# Editing a minibinder against a bacterial 23S rRNA methyltransferase

The target is a bacterial 23S rRNA methyltransferase, possibly just one domain of it.

Target sequence: MSKNHEWDHRRGYSVVALENPRNSINVGQILRGAFCFRANYVVVAGRKWESDQDFQDPEMPLPADTPKAWRHVPLVYKDSIQESLPFGCTPVAIEMTENAISLADFVHPERAMYVFGSEYGGIKQETVNWCEKTVYIPTRVSLNLAVTVNLVLYDRMNKRHGLNLPKDDLEKFGI

Starting binder: SNKDKQVEYVKSYRASIEAVFEYLVLNEKNLKILEKAMEKALKIAEKAEKTGDKKDINEFFELLNKITDGFIKFMQ

In silico complex, binder last:
């Protein structure tokens, strides 16, 4: 590998891959989080999502005057997670399994595809078995899909690049 | 209805914020600002869940957008 391929290790390359997502509100929030934490694109895999009419709902809870920045993150449709893997990326399943690594202890690969399952059934066992690593978030309850994605992407950005958040000033943070 | 769908989404999101907060208290170095942001989000989510009013639901989603903008601002 040439020195030009050892670009900024702090940012790296990341993809969010969603297997059979069911709720378009989640996909919208995931696209916003992907833009925020600089994921390269989002994949939606599975025939069920491709036929979902929820994206056509004119009453989706998106503010009318909100900047459309999250629309600048490519949204790619594929038949399967496995065909979506970019060259050199580690496929990382985000799922509670007996051999999963806690997110708290996880060292994020420079190039990663993070795989998340449906709101109701999680990730197919075949897909989990195919992934190189499995990571879980040690919470008492299952998390909303968009929250799960955003936490993983936050954790990646914080560990690999770092975040210089204001100590405790909400006004400086913008809320 | 679409309103009921939004209220159920807020409920799910609120429960997740509570769980994430517990996780971050144990594991996170940026705790103080994240704790304050999450407490504000929980308060606004609770109101939206309780009332179901479109105004309150919109305020919740607008807060999520502002939190995202805050992170973007400080990623340099």

Every structure and binding outcome here is predicted by computation rather than measured.

## Trial 1: F71A

The binder bearing F71A is predicted to underperform the starting design, which remains the incumbent, the best design so far. In binder helix 3, Phe71 nestles among the target's Cys36, Phe37, Tyr154, Leu163, Leu165 and Phe173. Alanine reaches only Phe173, probably leaving this hydrophobic pocket underfilled.

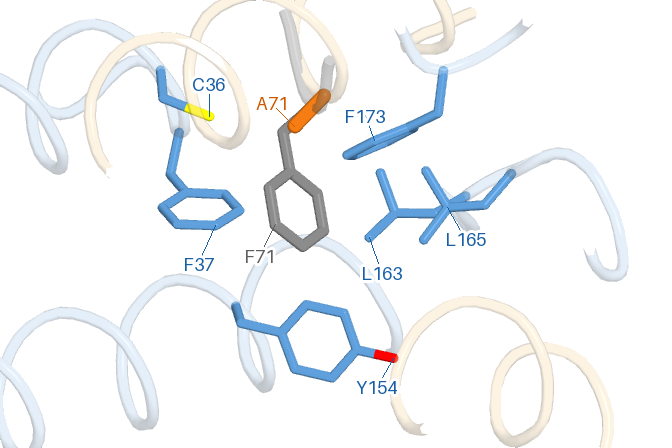
F71A, with the old side chain gray, the new one orange, and target residues including Phe37, Tyr154 and Phe173 blue. Each close-up shows one of several predicted models, with close polar atoms joined by dashes; the description keeps to bonds found in a majority of the models.

## Trial 2: I33N

Carrying I33N, the binder is expected to attach far less firmly. Its Ile33, in helix 2, rests against the target's Leu165, Pro166, Asp168, Asp169, Leu170 and Phe173, with a backbone hydrogen bond to Lys167. The variant cannot be placed reliably, plausibly because a polar amide suits these largely nonpolar contacts poorly.

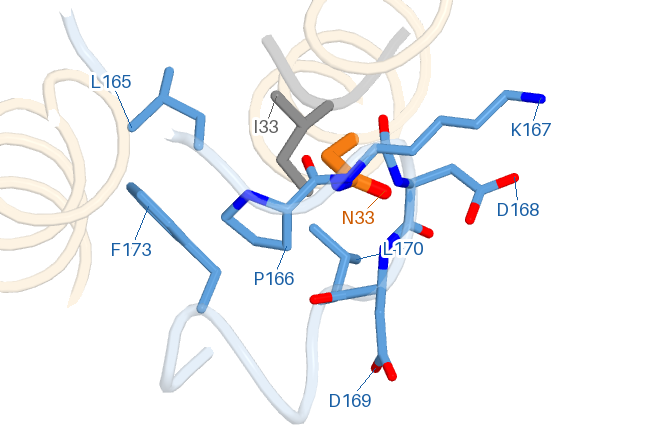
I33N laid onto the earlier pose, beside target Leu165 through Leu170 and Phe173.

## Trial 3: N65D

After N65D, the predicted affinity is about the same, so the incumbent stays. Asn65 in binder helix 3 hydrogen-bonds to target Arg32, and aspartate turns that into a salt bridge. Meanwhile, binder Asn2 and Gln6 lose contact with target Glu59. The added charge pair apparently brings no net benefit.

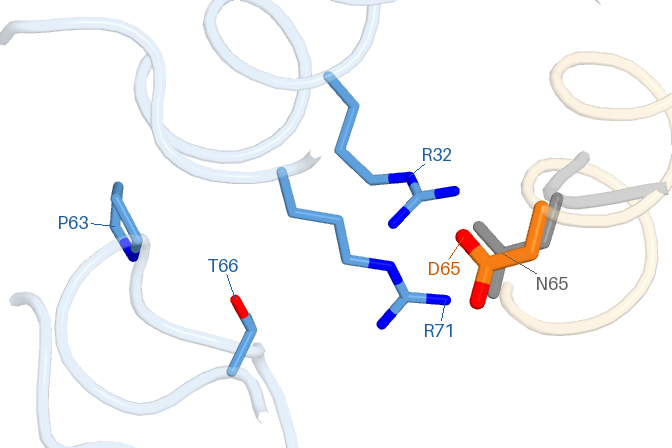
N65D with target Arg32, Pro63, Thr66 and Arg71.

## Trial 4: N2Y

The N2Y variant is modelled to bind more strongly than the incumbent, and the edit is carried forward. At the start of binder helix 1, Asn2 touches target Glu59, whereas tyrosine lies against Asp57 and Met60. The ring likely offers this target loop more packing surface. A salt bridge also appears between binder Asp69 and target Arg32.

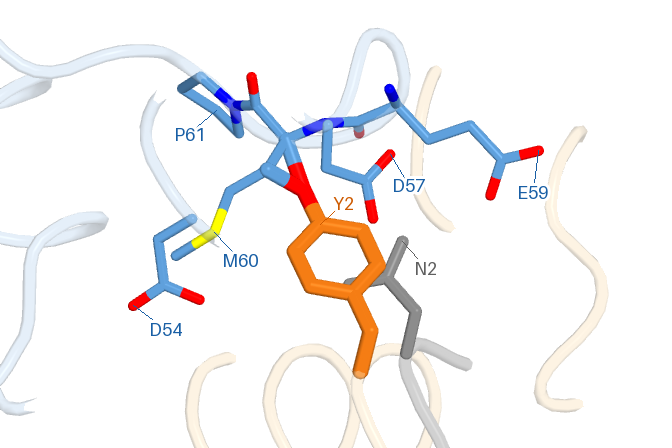
N2Y with target residues including Asp57, Glu59 and Met60.

## Trial 5: E28R

The binder bearing E28R outperforms the incumbent in the prediction, making N2Y/E28R the new incumbent. Glu28, in the loop after binder helix 1, hydrogen-bonds to target Tyr154 but sits near the target's negatively charged Asp155. Arginine makes no lasting contact, so the gain may come from relieving repulsion. The backbone of binder Lys29 now bonds to Tyr154 instead.

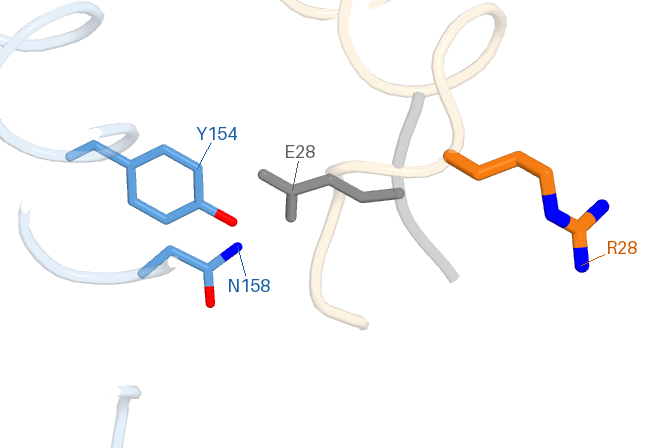
E28R with target Tyr154 and Asn158.

## Trial 6: S16R

Carrying S16R, the binder is predicted to hold on far less firmly. Ser16, in its first helix, fits against target Leu143 and Val147 and hydrogen-bonds to the backbone of Asn144. No dependable binding arrangement emerges with arginine, which is probably too bulky for this spot.

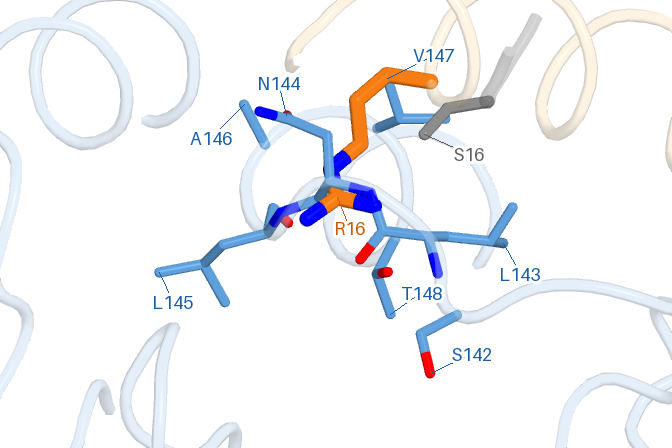
S16R laid onto the earlier pose, beside target Ser142 through Thr148.

## Trial 7: K73Q

After K73Q, the computed affinity is far lower. Lys73 in binder helix 3 hydrogen-bonds to the backbone of target Lys172, a residue that glutamine only grazes. Losing that bond may loosen the hold on the target's C-terminal stretch, though distant packing, such as binder Tyr23 against target Ile137, disappears too.

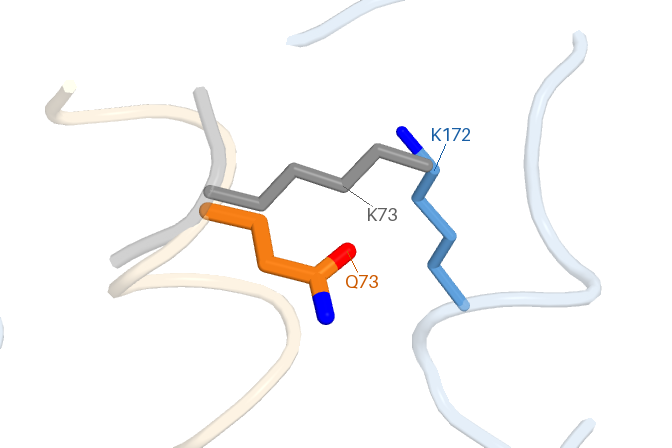
K73Q with target Lys172.

## Trial 8: Y2K

The Y2K variant is predicted to bind far less strongly than the incumbent. By now, binder Tyr2 lies along the target loop from Gln53 to Pro58 and hydrogen-bonds to the Gln53 backbone. Lysine trades all this for a salt bridge with target Asp57. Since asparagine also trails tyrosine, broad coverage by the ring seems to be what counts.

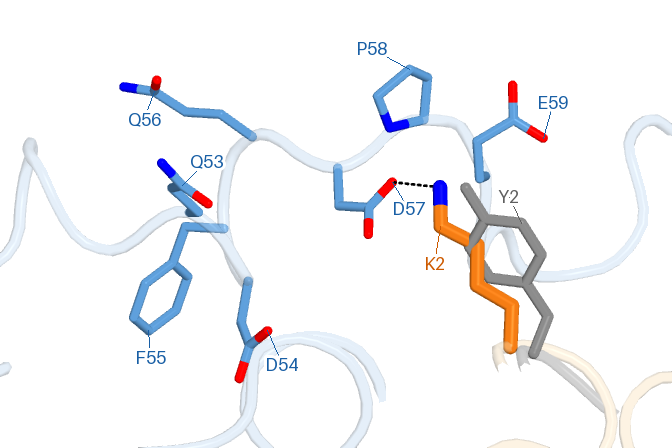
Y2K with target Gln53 through Glu59.

## Trial 9: F74S

The binder bearing F74S is predicted to underperform the incumbent by a wide margin. At the end of binder helix 3, Phe74 sits against target Pro166, Lys172 and Phe173. Serine contacts only target Leu165 and is presumably too small and polar to replace the ring.

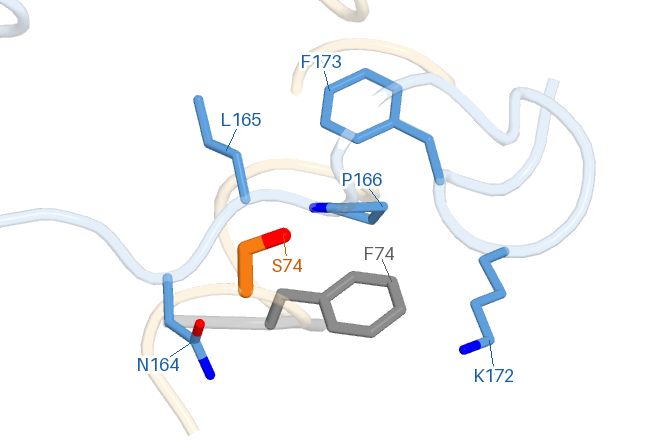
F74S with target residues including Leu165, Pro166 and Phe173.

## Trial 10: F74M

Carrying F74M, the binder is expected to attach far less firmly. Methionine keeps the position hydrophobic, yet the modelled complex is too uncertain to read contacts from. Taken with serine, this suggests that target Pro166 and Phe173 favor a flat, rigid aromatic partner.

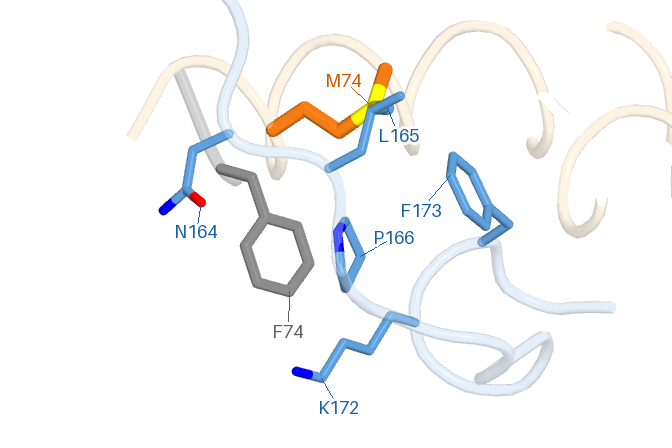
F74M with target residues including Pro166, Lys172 and Phe173.

## Trial 11: K66Y

After K66Y, the predicted affinity is much lower. Lys66 in binder helix 3 only brushes target Gly174 and Ile175, and the tyrosine variant has no trustworthy placement. Such faint contacts do not explain so large a loss.

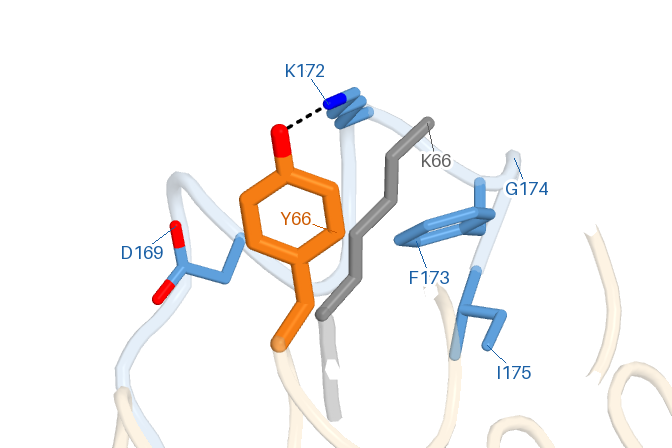
K66Y with target Asp169 and Lys172 through Ile175.

## Trial 12: L64M

The L64M variant is computed to bind far more weakly than the incumbent. At this position in binder helix 3, leucine and methionine both just skim target Gln29. Binder Tyr2 does lose its packing against target Asp54, Phe55 and Gln56, but the local contacts leave the result unexplained.

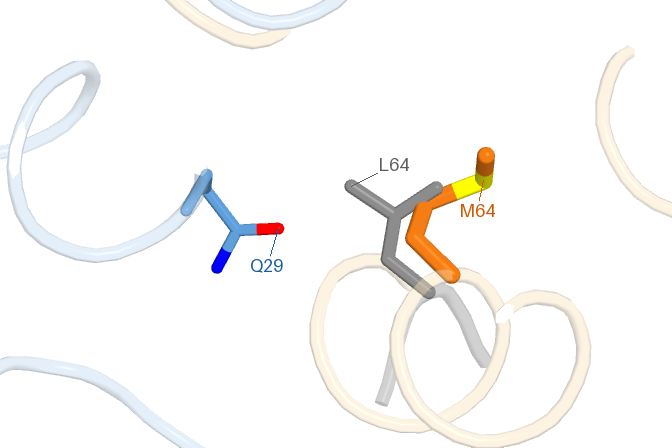
L64M with target Gln29.

## Trial 13: D69R

The binder bearing D69R is predicted to perform much like the incumbent, so the edit is not kept. In binder helix 3, Asp69 forms a salt bridge with target Arg32, while arginine puts a like charge there. That bridge therefore seems dispensable, although new packing, including binder Phe71 against target Tyr154, may compensate. Binder Tyr2 loses the same contacts as with L64M, so their loss alone is unlikely to explain that trial.

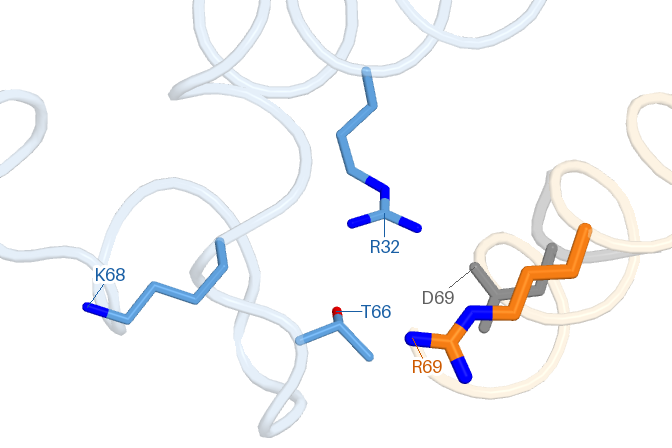
D69R with target Arg32, Thr66 and Lys68.

## Trial 14: Q76N

Carrying Q76N, the binder is expected to attach more firmly, and the incumbent becomes N2Y/E28R/Q76N. Gln76, the binder's last residue, hardly reaches target Phe35 and Arg38. Asparagine instead settles against target Gly162 and Leu163, with a backbone-to-backbone hydrogen bond to Gly162. The shorter side chain may let the tail tuck against this loop.

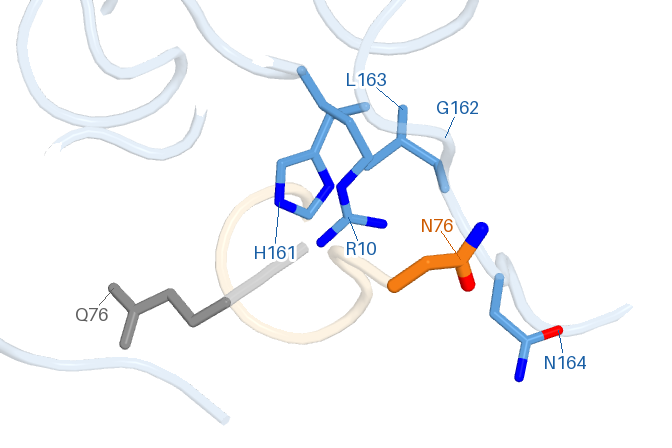
Q76N, with the old binder laid onto the new pose, beside target Arg10 and His161 through Asn164.

## Trial 15: N27Y

After N27Y, the modelled affinity is far lower. Asn27, at the end of binder helix 1, leans on target Ala104. The variant yields no convincing complex. There may be too little room for a ring, but no new contacts are available to confirm that.

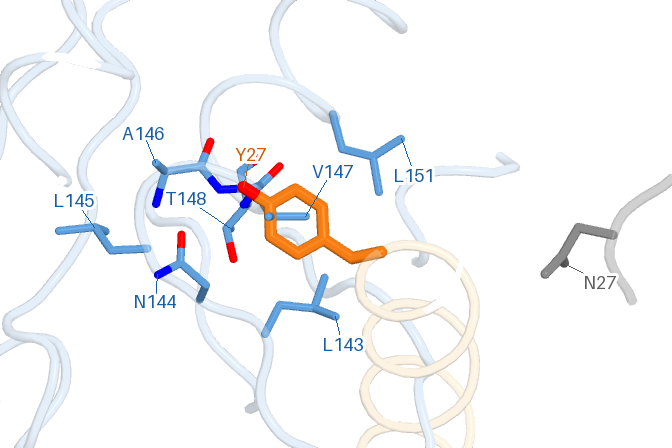
N27Y laid onto the earlier pose, with target Leu143 through Thr148 and Leu151.

## Trial 16: I33V

The I33V variant is predicted to bind far less strongly than the incumbent. In binder helix 2, valine keeps the backbone bond to target Lys167 and much of isoleucine's packing, but no longer reaches target Leu165 or Asp169. Binder Tyr9 and Asn65 also lose hydrogen bonds to target Asn26 and Arg32, respectively. Together with I33N, this suggests that the site needs both hydrophobicity and isoleucine's full length.

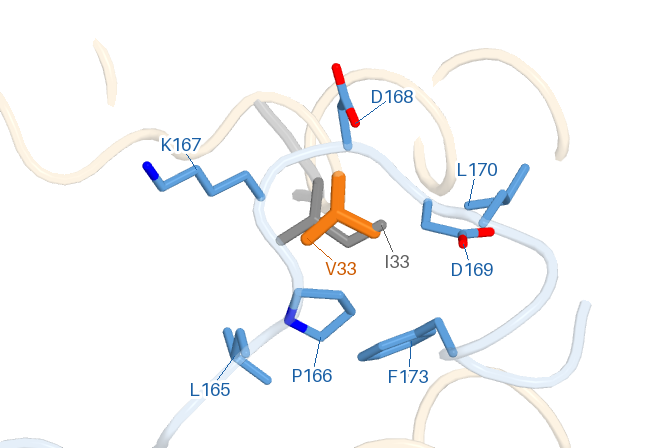
I33V with target Leu165 through Leu170 and Phe173.

## The resulting design

The best design overall is N2Y/E28R/Q76N. It is predicted to bind far better than the starting design, and its interface is modelled with confidence.

Final binder: SYKDKQVEYVKSYRASIEAVFEYLVLNRKNLKILEKAMEKALKIAEKAEKTGDKKDINEFFELLNKITDGFIKFMN

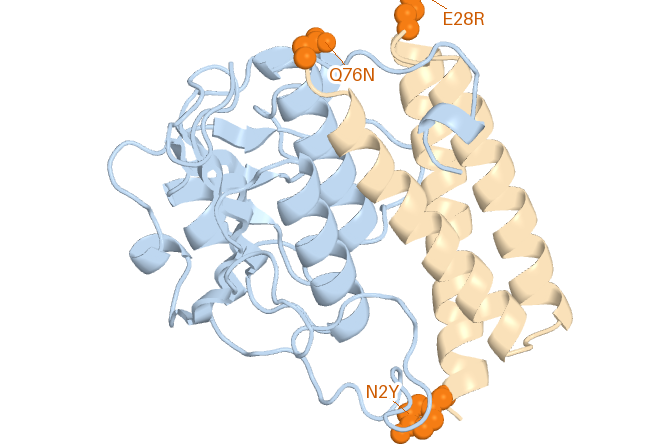
The final complex, with the target pale blue, the binder pale orange, and the N2Y/E28R/Q76N side chains as orange spheres.

## What this target wants from a binder

The predictions favor well-fitted hydrophobic side chains against the target's Leu165 to Phe173 stretch: isoleucine at binder position 33 and phenylalanine at 71 and 74, with Lys73 bonding to the target backbone. They also favor tyrosine at binder position 2 to cover the target's Gln53 to Pro58 loop, asparagine at 76 beside target Gly162, and arginine over glutamate at 28, probably to avoid repelling target Asp155. Binder Tyr9, Tyr13, Val20 and Tyr23 line the interface too, but are untested.

The edits to avoid, by these predictions, are smaller or more polar side chains at the binder's hydrophobic anchors, methionine in place of Phe74, and bulky replacements for Ser16 or Asn27. Binder Leu64 and Lys66 are also worth keeping, for reasons their contacts do not reveal. Adding or reversing a charge pair at target Arg32 makes little predicted difference.